Side-chain swaps in a nanobody against a helix-turn-helix DNA binding protein

Target, a helix-turn-helix DNA binding protein: MVHMTETKTAAPTFLTLADIARVIGVGIDSMRVYHQRASRNRRANAPKPGDLPAPDETFGRSPVWSAETVTEWIASRPGRGAGGGRPPRQA

Starting nanobody (VHH), numbered sequentially along the chain: EVQLVESGGGLVQAGGSLRLSCAASGSISDDAVMGWYRQAPGKQRVVVASILSDDLIYYSNSVKGRFTISRDNAKNTVYLQMNSLKPEDTAVYYCWLRDQGSPPYWGQGTQVTVSS

In silico complex, binder last:
Amino acid sequence: MVHMTETKTAAPTFLTLADIARVIGVGIDSMRVYHQRASRNRRANAPKPGDLPAPDETFGRSPVWSAETVTEWIASRPGRGAGGGRPPRQA
Amino acid sequence: EVQLVESGGGLVQAGGSLRLSCAASGSISDDAVMGWYRQAPGKQRVVVASILSDDLIYYSNSVKGRFTISRDNAKNTVYLQMNSLKPEDTAVYYCWLRDQGSPPYWGQGTQVTVSS
């Protein structure tokens, strides 16, 4: 068994749509829709809150996002619930 | 509903170490995304490290090689081991998690102060 440990100086980890779908627990078809809508909104100069951000790179014509981009997107997406929302500000 | 309780912050000399803990109360899935953000005075809150999945761990460039994030699923706890601390690491550190289908949960924040 090969253990892939991230090296302390390695290049950024990139995620495909399938990786992001797995991380947030949705089907790949849903992720494709999210990507297509966000891309259309950006082309129309009308981005919406919660849109999947633009890909950071393209590998063999496949869009990919850095782990940083995905983390920030997941943390900032709109949501509801007790204690939810943006983190509290320091006074 | 999930509540997050952070601990381990404090005052430390440059070059020193601290270990932050964030215990989650309530039921969370094994595939929840968990991480740490920090906010320095007058700055925006920024990501420090996250566990996106079992095999996907992210560190910001400023902490790579010095900080280690880990998770103990039996205790529903995430840790941030901070070594070789620098004055620019001074910030309020927030733990954070997001389970699938729910909004994100945030801790109250714990102050880390690194003096030269």

Nothing was measured in a lab: every structure was predicted, and each effect was judged from a computed score for the interface.

The first mutant carried Asp54Glu in the nanobody's CDR2, and predicted affinity increased. The swap kept the negative charge and lengthened the side chain by one carbon. Neither residue held a steady contact with the target, so although the binding pose shifted, the contacts did not explain the gain. This mutant became the current lead.

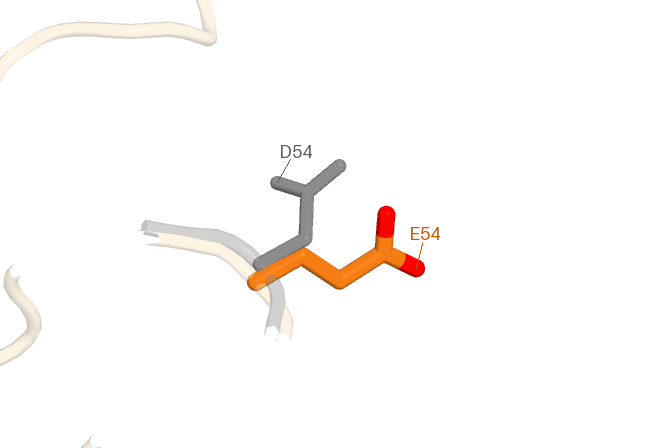
Asp54Glu, with no target residue near enough to draw; close-ups show the old side chain in gray, the new one in orange and target residues in blue. Each close-up shows one of several predicted models, with close polar atoms joined by dashes; the description keeps to bonds found in a majority of the models.

Ser102Asp and Pro104Phe, made together in CDR3, were predicted to impair binding severely. In the current lead, Ser102 only grazed target Gly79, and Pro104 lay lightly against target Ala75 and Arg77. The mutant could not be placed on the target with confidence. A new charge, a bulky ring or the loss of proline's backbone constraint could each have disturbed the loop, and the pair was dropped without their effects being separated.

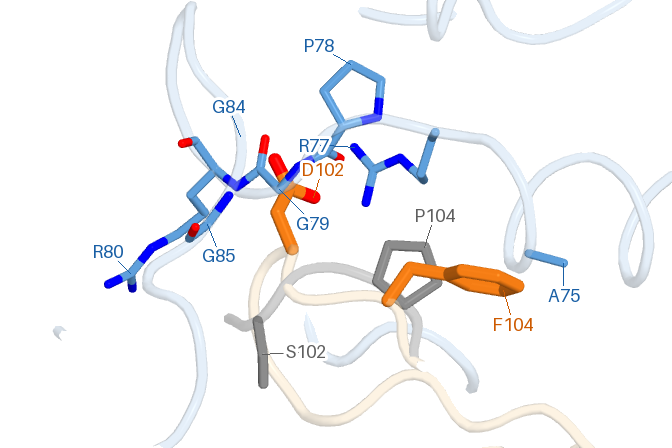
Ser102Asp and Pro104Phe overlaid on the earlier pose, near target Ala75, Arg77 and Gly79.

With Arg98Gln in CDR3, computed binding went down. Arg98 had packed against target Ile74 and Arg77 and hydrogen-bonded to the backbone of Ile74, Arg77 and Pro78, despite lying near the like charge of Arg77. In a shifted pose, Gln98 packed against target Ile24 and Ile74 and bonded to the Ile24 backbone. Elsewhere, binder Val33 moved from target Ile74 to Val23, while binder Ser50 and Gln100 lost their packing on target Thr71 and Ile24, respectively. Removing the repulsion apparently did not make up for losing hold of the Arg77 loop, and Arg98 stayed.

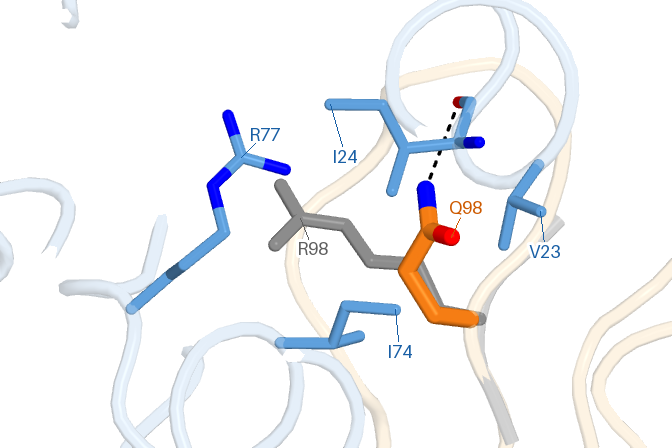
Arg98Gln with target Val23, Ile24, Ile74 and Arg77, the old binder overlaid on the new pose.

The next mutant combined Tyr58Ile in CDR2 with Pro103Asn in CDR3 and was far inferior by the score. Tyr58 had rested on Ala67 and Glu68 in a target helix, and Pro103 on target Gly85. No reliable pose emerged for the mutant. It gave up both a broad aromatic face and a loop-stiffening proline, so either loss could have been responsible. Neither swap was kept.

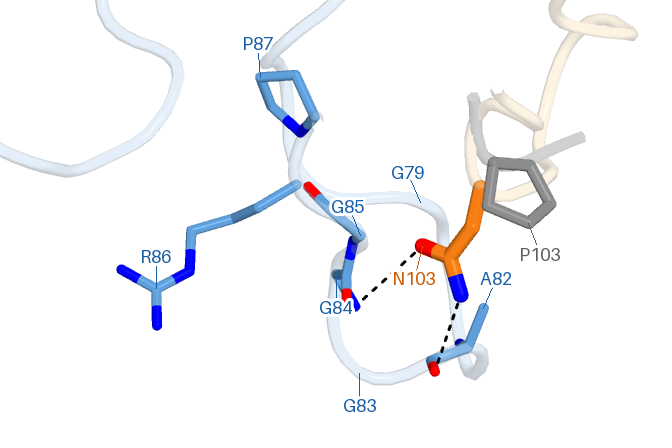
Pro103Asn beside the target stretch from Gly79 to Pro87, including Gly85.

Trp96Val, at the base of CDR3, was predicted to diminish binding sharply. The tryptophan had spanned target Thr71, Ile74 and Ala75, neighbors on one face of a helix, and with valine the model found no convincing complex. Valine is also hydrophobic but much smaller, which suggested that this site needed the area of the indole ring as well as its nonpolar character. Trp96 was retained.

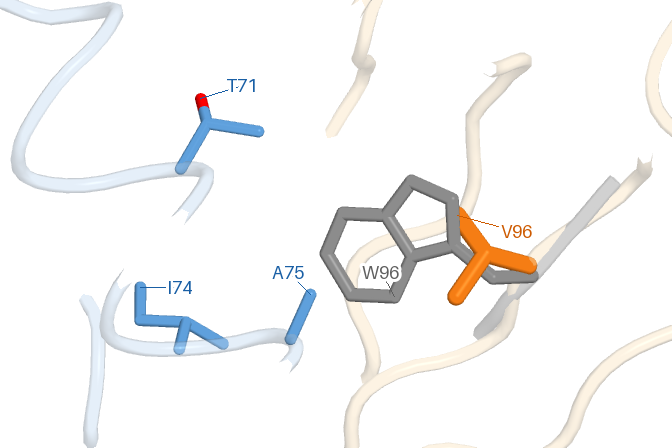
Trp96Val overlaid on the earlier pose, with target Thr71, Ile74 and Ala75.

Predicted affinity decreased steeply with Leu52Asn in CDR2. Leu52 had packed against target Val23 and Ala67, bridging two helices, whereas the mutant's placement was uncertain. Asparagine is close to leucine in size, but its amide needs hydrogen-bond partners that those nonpolar side chains cannot supply. That mismatch was the likely cost, and the leucine stayed.

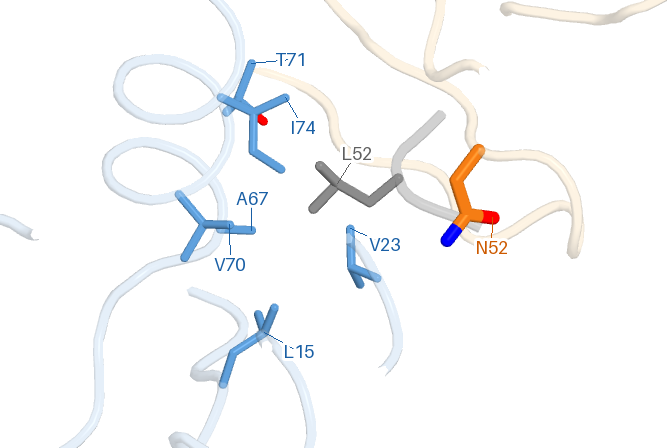
Leu52Asn overlaid on the earlier pose, among target Leu15, Val23, Ala67 and Val70.

Pro104Trp, a single swap in CDR3, sent computed binding far down and was discarded. The proline had made only glancing contact with target Ala75 and Arg77, yet its replacement left no dependable pose. Both mutants with a large aromatic here had now fared badly. This suggested that there was little room beside the end of the target helix, or that CDR3 relied on proline for its shape.

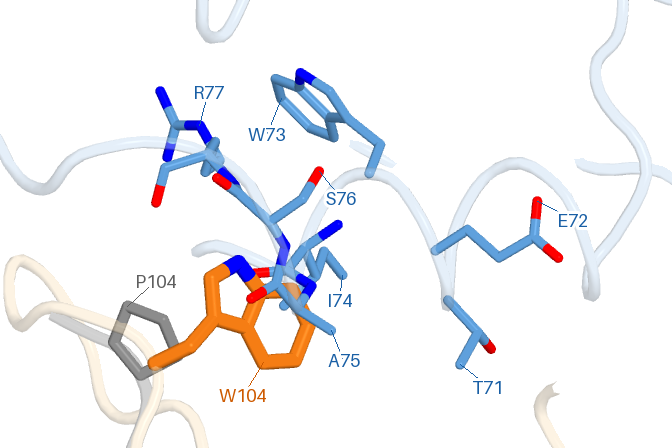
Pro104Trp overlaid on the earlier pose, beside target Thr71 through Arg77.

Ser53Asp in CDR2 was predicted to impair binding greatly. Ser53 had hydrogen-bonded to target Arg22 in the starting design and only brushed it in the current lead. An aspartate might have been expected to form a salt bridge there, but no trustworthy complex was obtained. The contacts did not account for this, although crowding negative charge next to binder Glu54 and Asp55 was one possibility. The serine was kept.

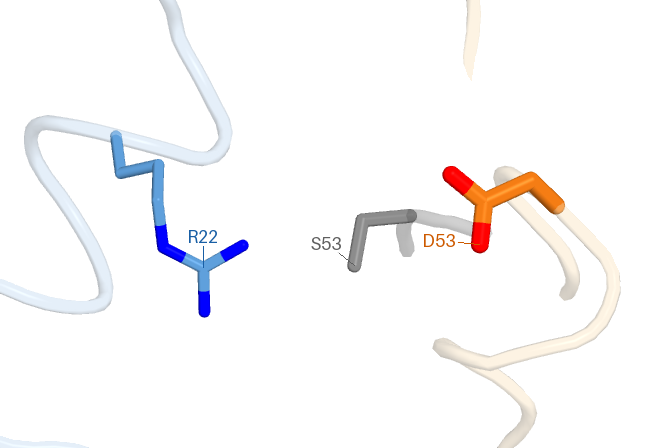
Ser53Asp overlaid on the earlier pose, with target Arg22.

Leu56Ile in CDR2 and Arg98Tyr in CDR3 were together predicted to boost binding. Ile56 packed against target Leu15, as leucine had. Tyr98 gave up arginine's set of backbone hydrogen bonds, but packed against target Ile24 and Ile74 and formed a hydrogen bond to Arg77. The pose shifted, bringing binder Leu52 onto target Val70 and binder Pro103 onto target Gly79, while binder Val33 left target Ile74 and binder Gln100 left target Ile24. Tyrosine plausibly suited the site because its ring covered nonpolar surface and, unlike glutamine, it still reached Arg77, now without a like charge. Neither swap was tested alone, so the credit belonged to the pair, and both entered the current lead.

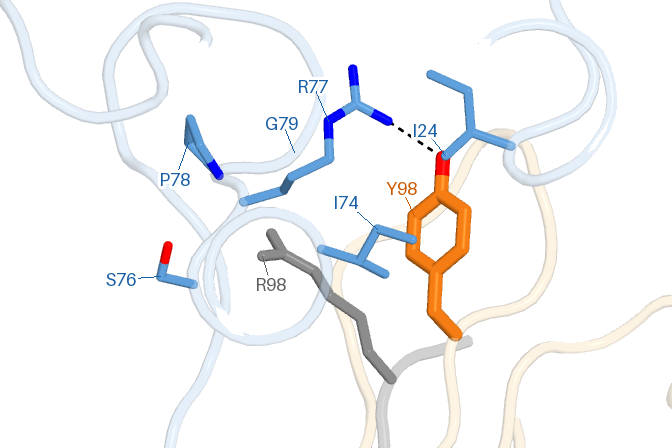
Arg98Tyr with target Ile24, Ile74, Arg77 and Pro78.

The mutant with Tyr58Arg in CDR2 was markedly inferior by the score. In the current lead, Tyr58 packed against target Ala67 and Glu68 and hydrogen-bonded to Glu68. Arginine offered a charge complementary to that glutamate, yet the complex could no longer be modelled with confidence. Taken with the earlier mutant containing Ile58, this suggested that the flat ring lying on the helix was hard to replace, so Tyr58 remained.

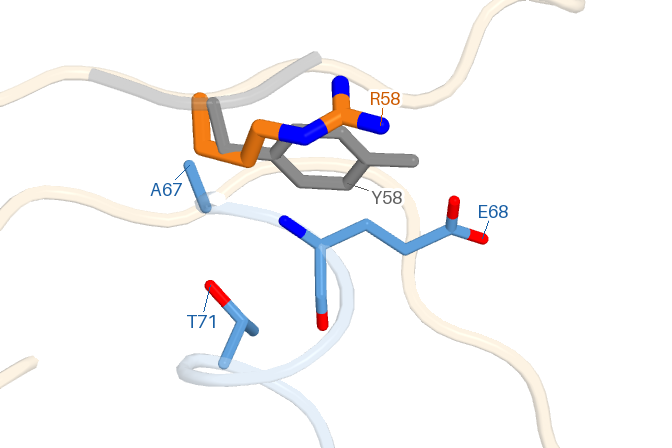
Tyr58Arg overlaid on the earlier pose, with target Ala67, Glu68 and Thr71.

Asp99Gln in CDR3 was predicted to improve binding. Neither side chain touched the target consistently, so no direct contact explained the result. Removing a negative charge next to binder Tyr98 may have influenced how the loop sat. Gln99 was carried into the current lead.

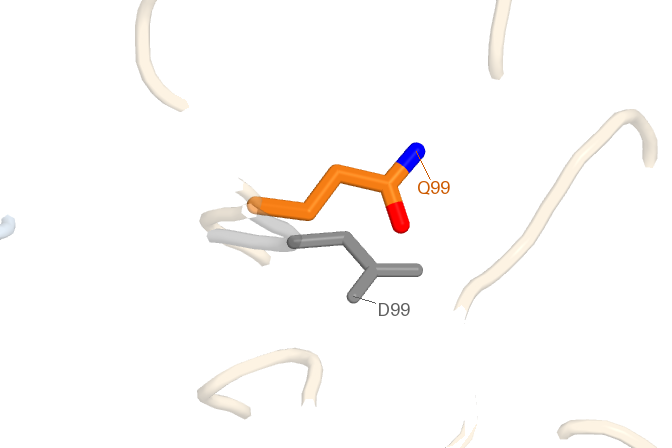
Asp99Gln, with no target residue close enough to be drawn.

Ser102Gly, also in CDR3, left predicted affinity about the same. Neither residue had a lasting target contact, although the neighboring Pro103 lost its packing against target Gly79. The added flexibility of glycine seemed to be tolerated without offering anything, and the swap was not adopted.

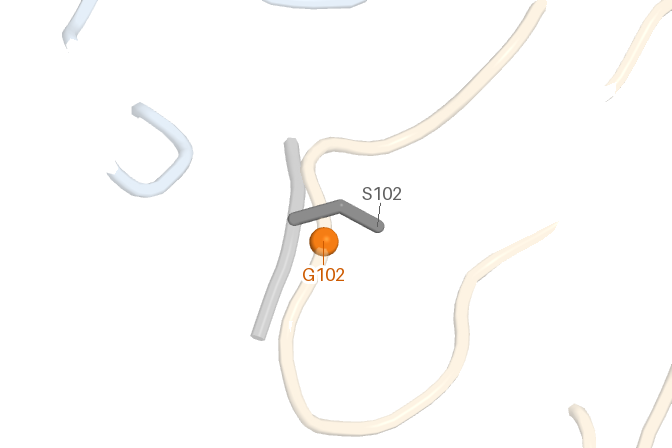
Ser102Gly, the old binder overlaid on the new pose, with no target residue near enough to draw.

With Asp31Ile in CDR1, computed binding was essentially unchanged. Asp31 had skimmed target Val23, and isoleucine skimmed Arg22, Val23 and Gly25. A hydrophobic side chain pays off mainly when it is buried, and this one probably lay too near the rim of the interface. The current lead kept Asp31.

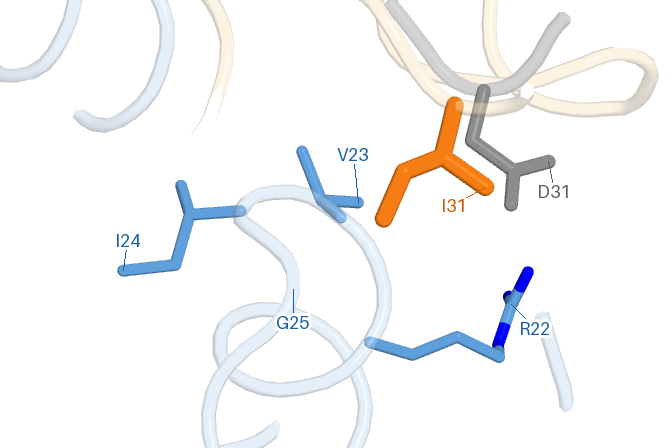
Asp31Ile with target Arg22, Val23, Ile24 and Gly25, the old binder overlaid on the new pose.

Combining Asp31Ile with Ser102Gly gave a mutant roughly level with the current lead by the score. Ile31 again made only faint contact with target Arg22, Val23 and Gly25, and Gly102 made none that persisted. The two individually neutral swaps showed no sign of cooperating and were set aside.

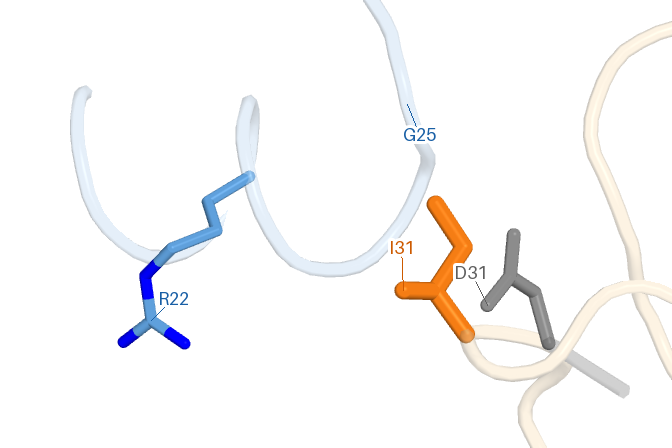
Asp31Ile with target Arg22 and Gly25.

Asp31Leu in CDR1 with Leu52Lys in CDR2 was predicted to diminish binding drastically. Asp31 had been only a marginal neighbor of target Val23, while Leu52 had nestled against target Val23, Ala67 and Val70. The mutant had no well-defined pose and was dropped. Since position 31 had tolerated isoleucine and position 52 had not tolerated asparagine, a charged lysine in the nonpolar patch was the likelier cause, though this mutant could not establish that.

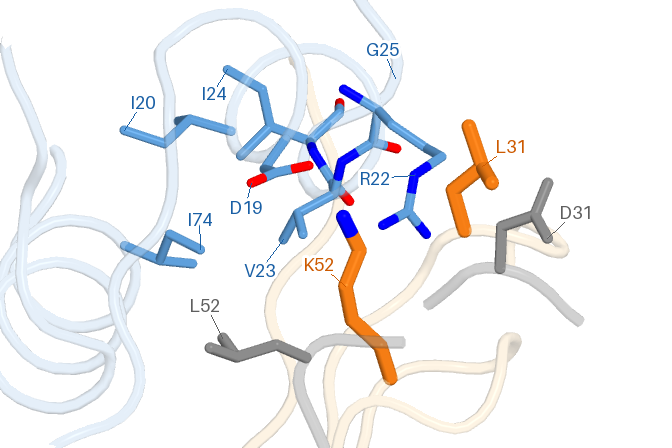
Asp31Leu and Leu52Lys overlaid on the earlier pose, near target Arg22, Val23, Ile24 and Ile74.

Ile56Phe in CDR2 made no appreciable difference to predicted affinity. Isoleucine had packed against target Leu15 alone. Phenylalanine kept that contact and reached target Thr13 and Asp19, and binder Leu52 also came to touch Leu15. The wider contact brought no benefit, perhaps because the added partners were polar and covering Leu15 was already enough. Ile56 stayed.

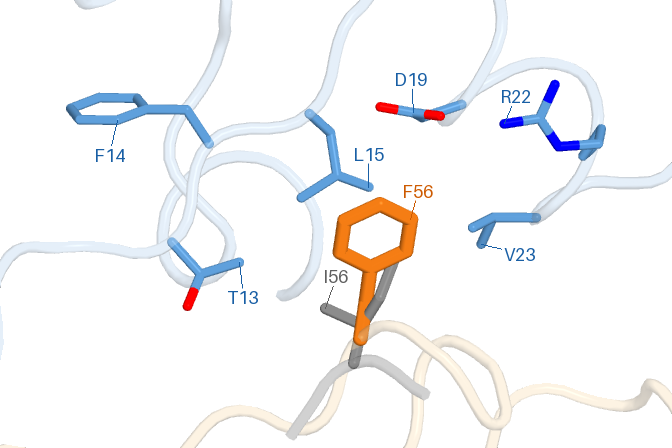
Ile56Phe with target Thr13, Leu15, Asp19 and Val23.

The best design overall carried Asp54Glu, Leu56Ile, Arg98Tyr and Asp99Gln. It was far superior to the starting nanobody by the score, though its predicted interface was only moderately confident.

Final sequence: EVQLVESGGGLVQAGGSLRLSCAASGSISDDAVMGWYRQAPGKQRVVVASILSEDIIYYSNSVKGRFTISRDNAKNTVYLQMNSLKPEDTAVYYCWLYQQGSPPYWGQGTQVTVSS

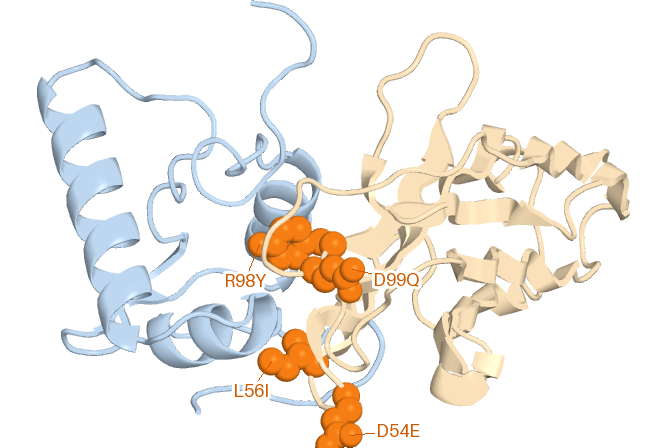
The whole final complex, with the target in pale blue, the binder in pale orange and side chains that differ from the start as orange spheres.

For this target, the predictions favored a largely nonpolar binder surface laid along the helix from Ala67 to Ala75 and reaching across to Val23 and Ile24. They favored a large aromatic at binder position 96 over target Thr71, Ile74 and Ala75, a leucine at 52 against Val23, Ala67 and Val70, and a tyrosine at 58 on Ala67 and Glu68. At binder 98, the preferred side chain both packed on target Ile74 and reached the Arg77 loop, as tyrosine did in the best design, while several hydrophobic residues served at 56 against target Leu15. The binder's framework, never varied, completed the surface with Tyr37 and Trp106 on target Ala75 and Val47 on Thr71, to which Ser50 of CDR2 also hydrogen-bonded.

Away from direct contact, the predictions preferred Glu54 and Gln99 in the binder, for reasons that remained unclear. They argued against shrinking Trp96, putting polar or charged groups at 52, shortening 98 to glutamine, or replacing Pro104 with a bulky ring. They also disfavored Asp53 and Arg58, even though each faced an opposite charge on the target, and gave no reward for extra rim contact at binder positions 31 and 56.